Side-chain replacements in a minibinder against 2-hydroxychromene-2-carboxylate isomerase

The target was 2-hydroxychromene-2-carboxylate isomerase from Pseudomonadota.

Target sequence: MSNYIVQAYWSFRSPYSYLSVARMLSMEREYALEWDLRIVYPLAIRRPGHFTLLRKNPLARPYFMIDSARVAEQLGLPFRRPTPDPIVQDPITLEVAEEQPYIRHLTHLGIEAVRRGCGLAFIDEISRLLWSGAVNDWHQDGHLEAAAKRAGLDLADMERTIAVDSALHEAIIESNHEALRSAGHWGVPTFAFEGEAFFGQDRLDTLLWSLRQHGMPTRNTLKS

Starting binder sequence: GETDAEYRARAIAKVRRDLEESLEELRQEYPEALRIFAENGPEALLRSFFPGISEEEITADNLEEVMELLENYPIRMAQVESSLDALEQ

The two are predicted to dock like this:
């Protein structure tokens, strides 16, 4: 009767967040499931000291680069890191810049897309624009406008709204960061249902199993 | 049917409540985390953050990670306070 609501903590700069979207869409179509999409900033922005620890563990970053590409291949998804990188970061020291025009803009647009009821469609279009290798310079040549339009959104109107409501959008993002912490995890994608967190793209099947144990039905989609 | 003004008012009220709750949680958690560290050391702090952690996972790297988490409390509280201040316009 009513949908099962699952919080989804998700970031535009996370390769595993990108790799989760196709499954999130299929689950929403097949089951009485609704995603409460909670877009957050990348970990580098949320936890400034985290990159210090990554530099001390030289194996972690190479593993995640190999693993994310391997998962994309397993899923049959195109995969290439975004150009430009959504965060402004020194490539050697890994220090993040104070000014973050790309990721802050994308994240504010994501919050506005959620407000307009098009959040999942928007992250689907934008994450493919960023991570599929379909374009260079995702931020130029009307690519964002075209992607927003395919998601049923008017980019120019969204841009006017986020310019006026930037403090509200930033506060919602900060609330999402704190809600993720309260769910008991630091990373993305993270899915939370009734206080239980499932960390990772590779935990979507486990989440589905748990939801089915709680009685979540398939969608009864009768056509005409 | 909700107007933009009605949405904005509802959204501001909700996010203010959420952030105020988060700030209160952080203000209660930070002194307790400091106390655990001061009285029982970084391993005890790590176990308090991750109760199911195994002995093999108590490593120098993980002890440094828990110290980062402890050091981040003032930063997180300042960020939440800044967001609440900005909502006052």
């Amino acid at each position: 009767m009513s949908n099962y609501i699952v919080q989804a903590y998700w970031s535009f700069r996370s390769p595993y967040s990108y790799l989760s979207v196709a499954r999130m869409l299929s689950m929403e179509r097949e089951y009485a499931l609704e995603w409460d999409l909670r877009i957050v900033y990348p970990l580098a922005i949320r936890r400034p000291g985290h990159f210090t620890l990554l530099r001390k563990n030289p194996l972690a970053r190479p593993y995640f680069m190999i693993d994310s590409a391997r998962v994309a291949e397993q899923l049959g998804l195109p995969f290439r890191r975004p150009t430009p990188d959504p965060i402004v970061q020194d490539p050697i020291t890994l220090e993040v810049a104070e000014e973050q025009p790309y990721i802050r803009h994308l994240t504010h647009l994501g919050i506005e897309a959620v407000r307009r009821g098009c959040g999942l469609a928007f992250i689907d279009e934008i994450s493919r624009l960023l991570w599929s290798g379909a374009v260079n310079d995702w931020h130029q040549d009307g690519h964002l406008e075209a992607a927003a339009k395919r998601a049923g959104l008017d980019l120019a109107d969204m841009e006017r709204t986020i310019a006026v409501d930037s403090a509200l959008h930033e506060a919602i993002i900060e609330s999402n960061h704190e809600a993720l912490r309260s769910a008991g995890h630091w990373g993305v994608p993270t899915f939370a249902f009734e206080g239980e967190a499932f960390f990772g793209q590779d935990r979507l099947d486990t989440l589905l199993w748990s939801l089915r144990q709680h009685g979540m039905p398939t969608r009864n989609t009768l056509k005409s | 049917g909700e107007t933009d003004a009605e949405y904005r008012a509802r959204a501001i009220a909700k996010v203010r409540r959420d952030l105020e709750e988060s700030l209160e949680e952080l203000r209660q958690e930070y002194p307790e985390a400091l106390r655990i560290f001061a009285e029982n050391g970084p391993e005890a702090l790590l176990r308090s953050f991750f109760p199911g952690i195994s002995e093999e996972e108590i490593t120098a790297d993980n002890l440094e990670e828990v110290m980062e988490l402890l050091e981040n409390y003032p930063i997180r509280m300042a960020q939440v306070e800044s967001s609440l201040d900005a909502l006052e316009q």

All structures and binding outcomes described here were computed, and none was measured.

(1) The mutant p.Asp18Leu + p.Arg76Asn ranked far lower than its parent, the starting design, and could not be placed reliably on the target. Binder Asp18, in helix 1, had only grazed target Ser175, whereas Arg76, in helix 4, had formed a salt bridge with target Glu178. A short, neutral asparagine cannot supply that bridge, although the two replacements could not be judged separately.

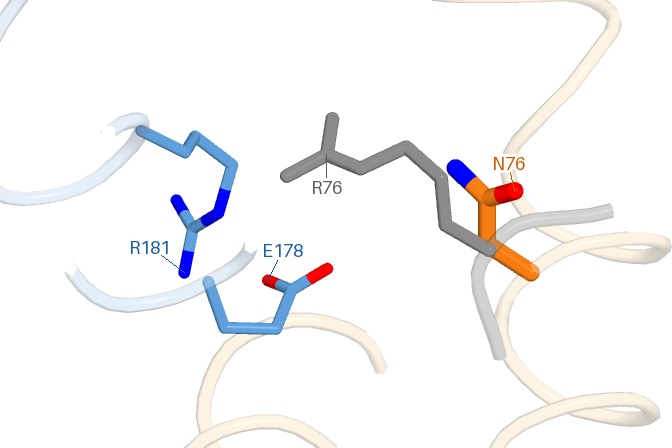
Binder p.Arg76Asn laid onto the parent's pose near target Glu178 and Arg181, with the old side chain gray, the new one orange and target residues blue. These views use one predicted model apiece and draw its polar contacts as dashes; a bond that most other predictions lack is treated as absent in the text.

(2) With p.Val15Tyr + p.Glu65Trp, computed binding went down sharply, leaving no dependable model of the complex. Binder Val15, in helix 1, had rested against target Ala171 and Ile172, while Glu65, in helix 4, had just brushed target Leu53. Either bulky ring may have crowded the interface.

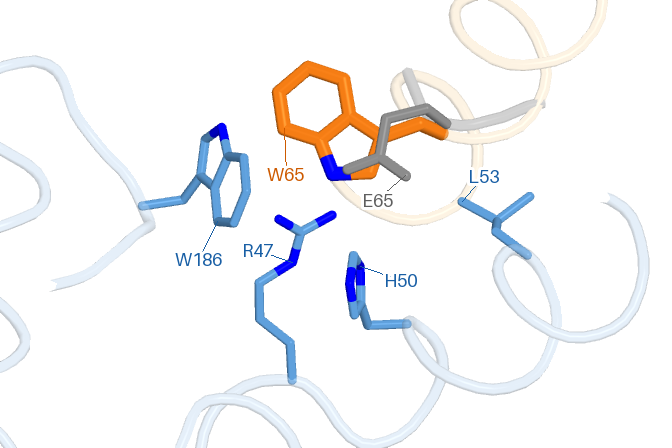
Binder p.Glu65Trp laid onto the parent's pose near target Arg47, His50, Leu53 and Trp186.

(3) The replacement p.Glu29Tyr was predicted to be very harmful, and the binder's position became uncertain. Glu29, in binder helix 1, had made a salt bridge with target Arg181. Losing the negative charge, adding a large ring, or both could account for the result.

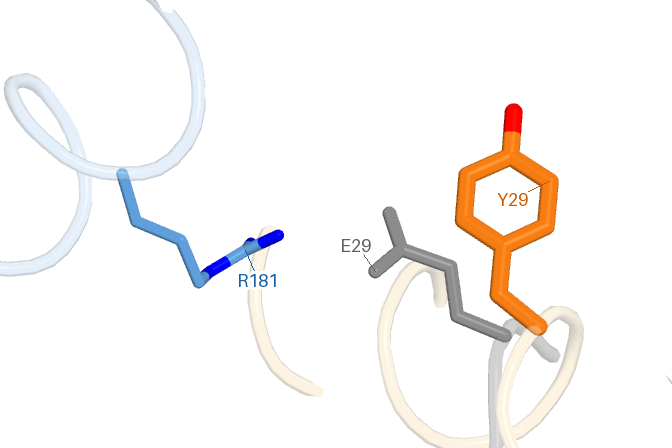
Binder p.Glu29Tyr beside target Arg181.

(4) For p.Ser22Asp + p.Asp61Ala, the outcome was a large predicted loss, with no trustworthy binding arrangement. Binder Ser22, in helix 1, had lain against target Glu178, while the loop residue Asp61 had no persistent contact. Repulsion between the new aspartate and that glutamate was a plausible cause, though it was not tested alone.

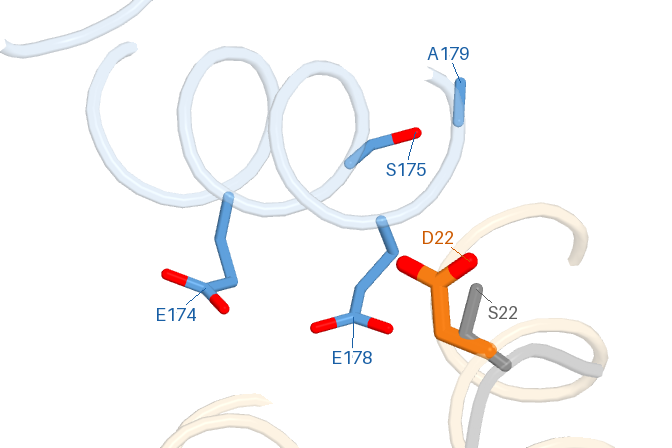
Binder p.Ser22Asp laid onto the parent's pose near target Glu174, Ser175, Glu178 and Ala179.

(5) Predicted affinity decreased with p.Leu87Phe. At this position in binder helix 4, leucine and phenylalanine both touched target Leu168 and Ala171. Either side chain is chemically suited to that nonpolar patch, and the contacts did not explain the decrease.

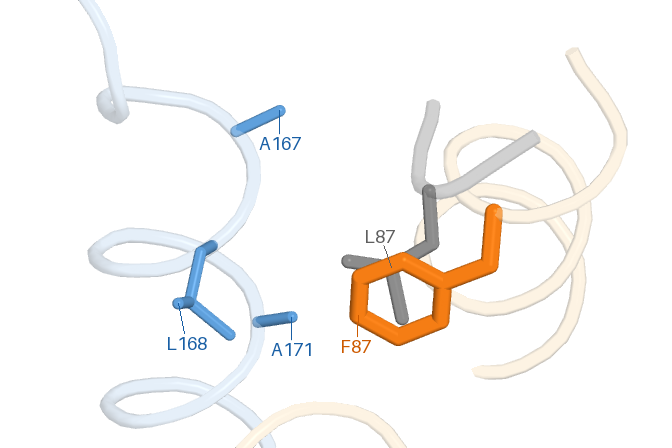
Binder p.Leu87Phe beside target Ala167, Leu168 and Ala171.

(6) The mutant p.Val15Thr + p.Ser83Gln ranked much lower and yielded no reliable complex. Binder Val15 had contacted target Ala171 and Ile172, and Ser83, in helix 4, had also met Ala171. A hydroxyl at the first position and a longer side chain at the second may together have disturbed the fit around this alanine.

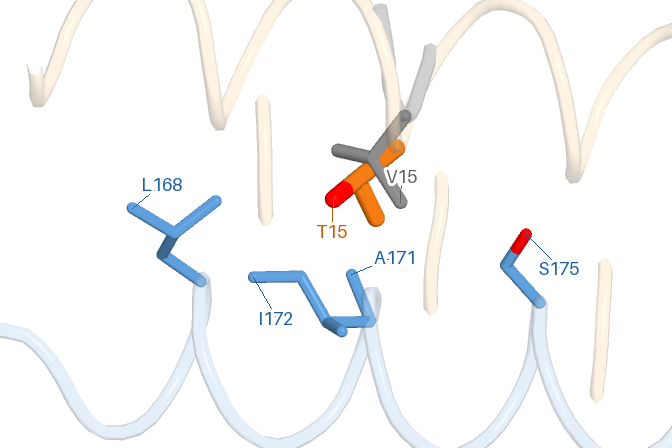
Binder p.Val15Thr laid onto the parent's pose near target Leu168, Ala171, Ile172 and Ser175.

(7) On its own, p.Arg76Ile brought a large predicted loss, and the binding arrangement could no longer be modelled with confidence. Isoleucine has neither the reach nor the charge for the salt bridge that binder Arg76 had made with target Glu178. Together with mutant 1, this suggested that the charge pair helped to anchor helix 4.

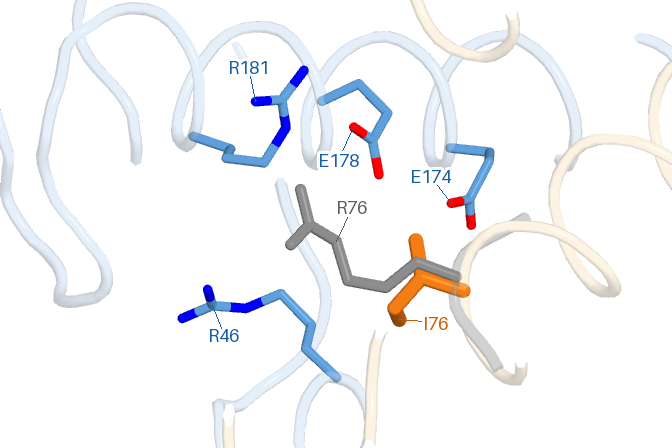
Binder p.Arg76Ile laid onto the parent's pose near target Arg46, Glu174, Glu178 and Arg181.

(8) Computed binding went up with p.Ser83Asn, and this mutant became the parent. Binder Ser83 had simply leaned on target Ala171. Asparagine kept that contact, reached target Glu174 and formed a hydrogen bond to the Ala171 backbone. Its short amide side chain appeared to have the right length for this bond.

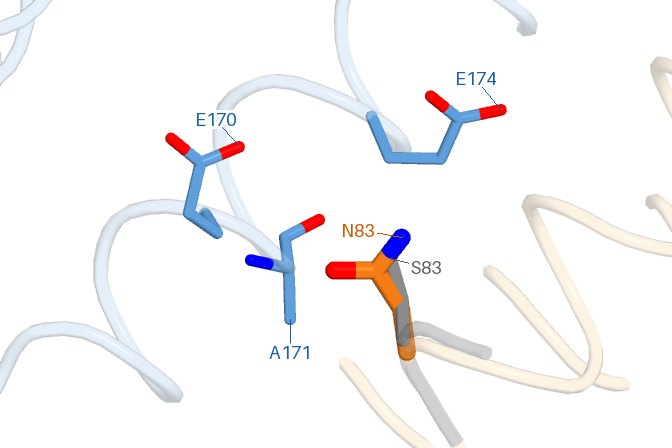
Binder p.Ser83Asn beside target Glu170, Ala171 and Glu174.

(9) The replacement p.Met77Ile was predicted to be harmless but no more than that, so the parent was retained. Neither methionine nor isoleucine at this position in binder helix 4 made lasting contact with the target, consistent with a conservative exchange outside the interface.

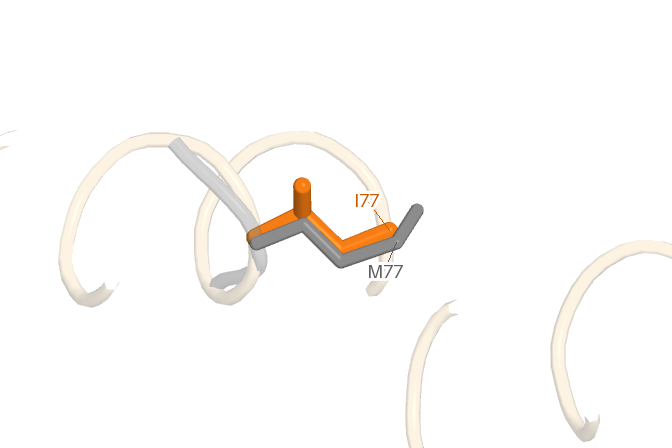
Binder p.Met77Ile, with no target residue close enough to be drawn.

(10) Predicted affinity was essentially unchanged by p.Asp4Tyr, which was not carried forward. Binder Asp4, early in helix 1, had formed a salt bridge with target Arg115. Tyrosine instead lay against target Arg115 and Thr161 and hydrogen-bonded to Asp165. The new interactions seemed to compensate for the lost charge pair.

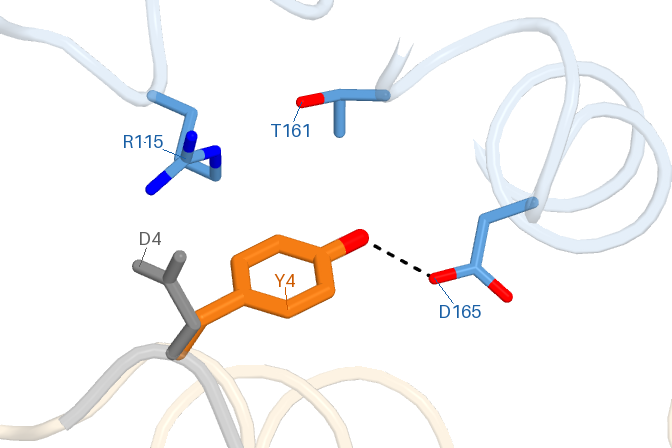
Binder p.Asp4Tyr beside target Arg115, Thr161 and Asp165.

(11) Introduced alone, p.Val15Thr ranked lower than the Asn83 parent. Threonine preserved valine's contacts with target Ala171 and Ile172, but exchanged a methyl group for a hydroxyl, which probably suited those nonpolar neighbors less well. Binder Lys14 also came close to the like-charged target Arg38.

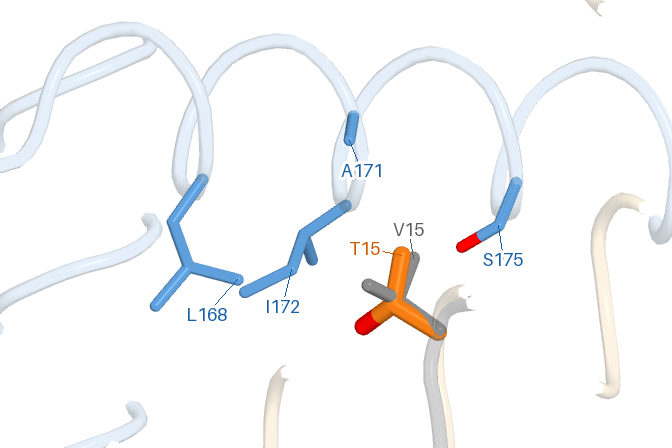
Binder p.Val15Thr beside target Leu168, Ala171, Ile172 and Ser175.

(12) With p.Val15Ala, predicted affinity decreased steeply and no convincing complex remained. Alanine was presumably too small to fill the space that binder Val15 had occupied against target Ala171 and Ile172. Compared with threonine, the result suggested that losing volume here cost more than gaining polarity.

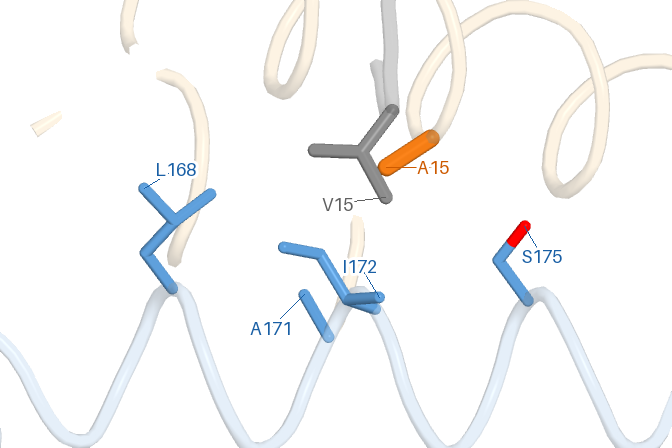
Binder p.Val15Ala laid onto the parent's pose near target Leu168, Ala171, Ile172 and Ser175.

(13) The pair p.Asp61Leu + p.Asn72Asp gave a predicted gain, and both replacements entered the parent. In the binder loop, Asp61 had scarcely reached target Lys56, whereas Leu61 made a nonpolar contact with target Leu53. In helix 4, Asn72 had only skimmed target Pro48. Asp72 sat against target Arg47 and Gly49 and hydrogen-bonded to the Gly49 and His50 backbone and to the His50 side chain, a setting that suits a carboxylate. Elsewhere, binder Leu26 met target Arg181 and binder Phe50 met target His50, although binder Arg8 approached the like-charged target Arg115. The gain could not be assigned to either replacement alone.

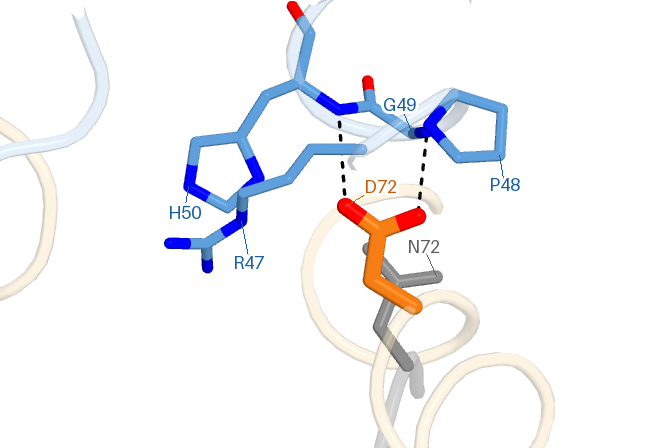
Binder p.Asn72Asp beside target Arg47, Pro48, Gly49 and His50.

(14) Computed binding went down with p.Leu61Asp + p.Asp72Phe. The restored binder Asp61 lost leucine's contact with target Leu53. Phe72 lay against target Arg46 and Arg47, but its ring could not reproduce the aspartate's hydrogen bonds. Binder Glu64 gained contacts with target Leu53 and Lys56, and binder Glu65 with target His50, while the salt bridge from binder Glu25 to target Arg181 disappeared. The new contacts apparently did not offset the losses.

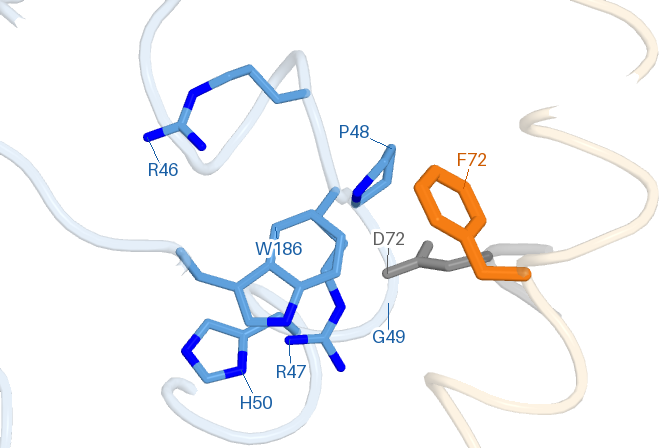
Binder p.Asp72Phe beside target Arg46, Arg47, Pro48, Gly49, His50 and Trp186.

(15) The replacement p.Asn83Met was predicted to be harmful. Binder Asn83 had touched target Glu170, Ala171 and Glu174 and bonded to the Ala171 backbone, whereas methionine touched only Glu174. Binder Asp18 gained a hydrogen bond to target Ser175, but binder Asp72 and Val80 lost contacts. As in mutant 8, the amide's backbone bond appeared to matter.

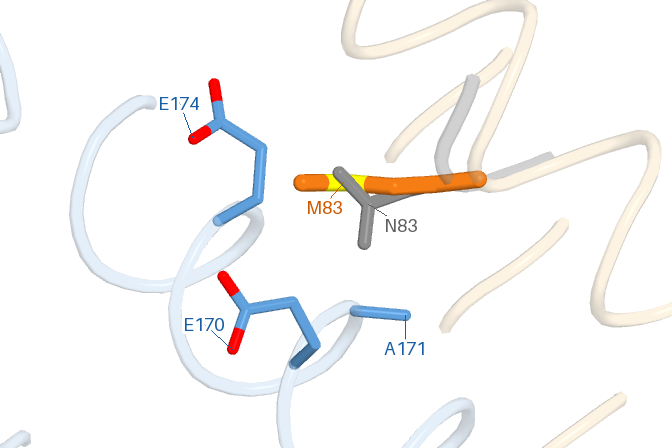
Binder p.Asn83Met beside target Glu170, Ala171 and Glu174.

(16) The mutant p.Leu26Ile + p.Leu87Phe ranked higher and became the parent. In binder helix 1, Leu26 had contacted target Arg181, while the branched Ile26 lay against target Glu178. Phe87 kept leucine's partners, target Leu168 and Ala171, and binder Glu68 lost a hydrogen bond to target Thr52. The contacts offered no clear explanation. Since p.Leu87Phe had ranked lower in mutant 5, the gain may have come from Ile26, from the combination, or from the ring fitting this later parent better.

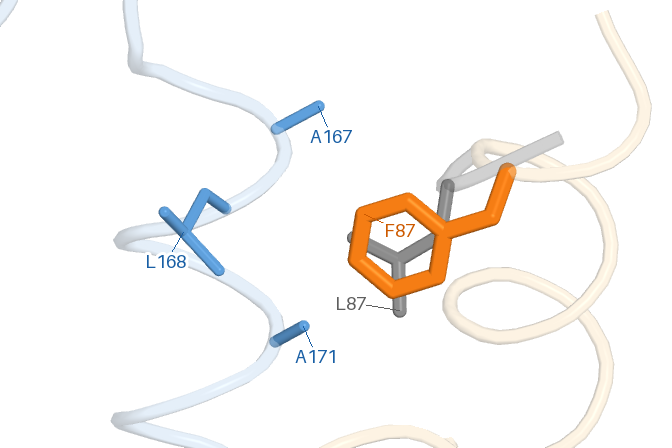
Binder p.Leu87Phe beside target Ala167, Leu168 and Ala171.

(17) A predicted loss followed p.Ala60Ser + p.Leu61Met. Binder Ala60, in helix 3, had touched target Pro58, and Leu61 had touched target Leu53, but neither new residue held a contact. A polar serine and a more flexible methionine may have settled less well on this nonpolar surface. The interface also shifted: among other changes, binder Glu64 paired with target Lys56, and target Arg181 exchanged binder Glu29 for Asp72 as a salt-bridge partner.

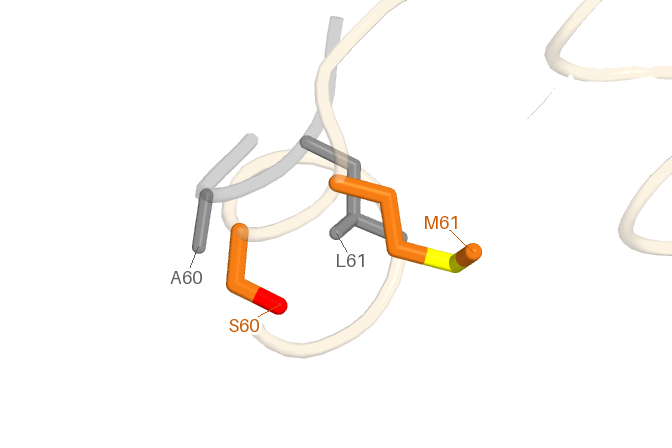
Binder p.Ala60Ser + p.Leu61Met, with the old binder laid onto the new pose and no target residue close enough to be drawn.

(18) Predicted affinity decreased with p.Leu46Met + p.Phe50Trp. Binder Leu46, in helix 2, had been marginally in contact with target Leu53, while the loop residue Phe50 had nestled against target His50, Leu54 and Trp186. Neither new residue kept a steady contact, and binder Phe49 and Leu61 also lost theirs, although binder Glu64 and Glu68 reached target Leu53. Tryptophan may have been too large for the site, but it was not tested alone.

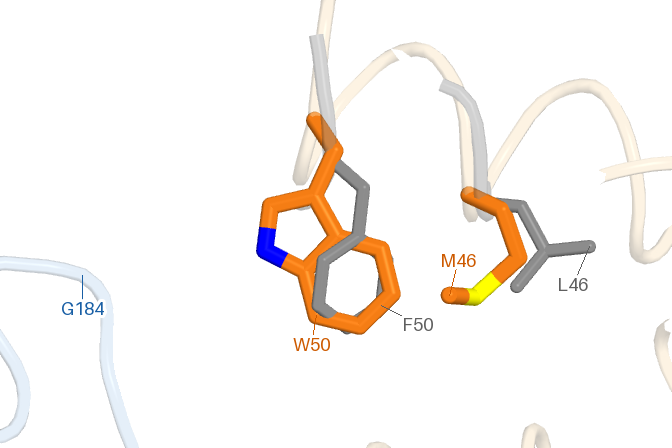
Binder p.Leu46Met + p.Phe50Trp near target Gly184, with the old binder laid onto the new pose.

The best design overall was mutant 16, which carried p.Leu26Ile + p.Asp61Leu + p.Asn72Asp + p.Ser83Asn + p.Leu87Phe. It ranked far higher than the starting design, and its interface was predicted with confidence.

Final binder sequence: GETDAEYRARAIAKVRRDLEESLEEIRQEYPEALRIFAENGPEALLRSFFPGISEEEITALNLEEVMELLEDYPIRMAQVESNLDAFEQ

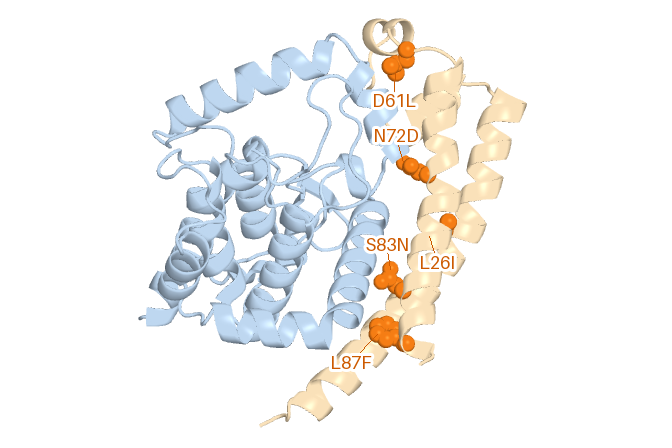
The whole final complex, with the target pale blue, the binder pale orange and side chains that differ from the start shown as orange spheres.

The predictions favored a binder that engaged two regions of the target. Along the helical stretch from target Asp165 to Ser182, they favored a compact, nonpolar valine at binder position 15 against Ala171 and Ile172, and an asparagine at 83 bonded to the Ala171 backbone. Complementary charges were preferred nearby, with binder Arg76 facing target Glu178 and binder Glu29 facing target Arg181. Binder Ile26 and Phe87 were favored together, but Phe87 alone was not.

Around target Arg47 to Leu59, the favored designs combined a hydrogen-bonding aspartate at binder position 72 with nonpolar side chains: Leu61 against target Leu53, Ala60 against target Pro58, and Phe50 against target His50, Leu54 and Trp186. These preferences rested on paired replacements and were individually less certain. Binder positions 4 and 77 tolerated the replacements tried.

The predictions disfavored a smaller or more polar residue at binder position 15, methionine at 83, and uncharged replacements of Arg76 or Glu29. More tentatively, they also argued against an acid at 22 beside target Glu178 and against bulkier rings at 15, 50, 65 and 72.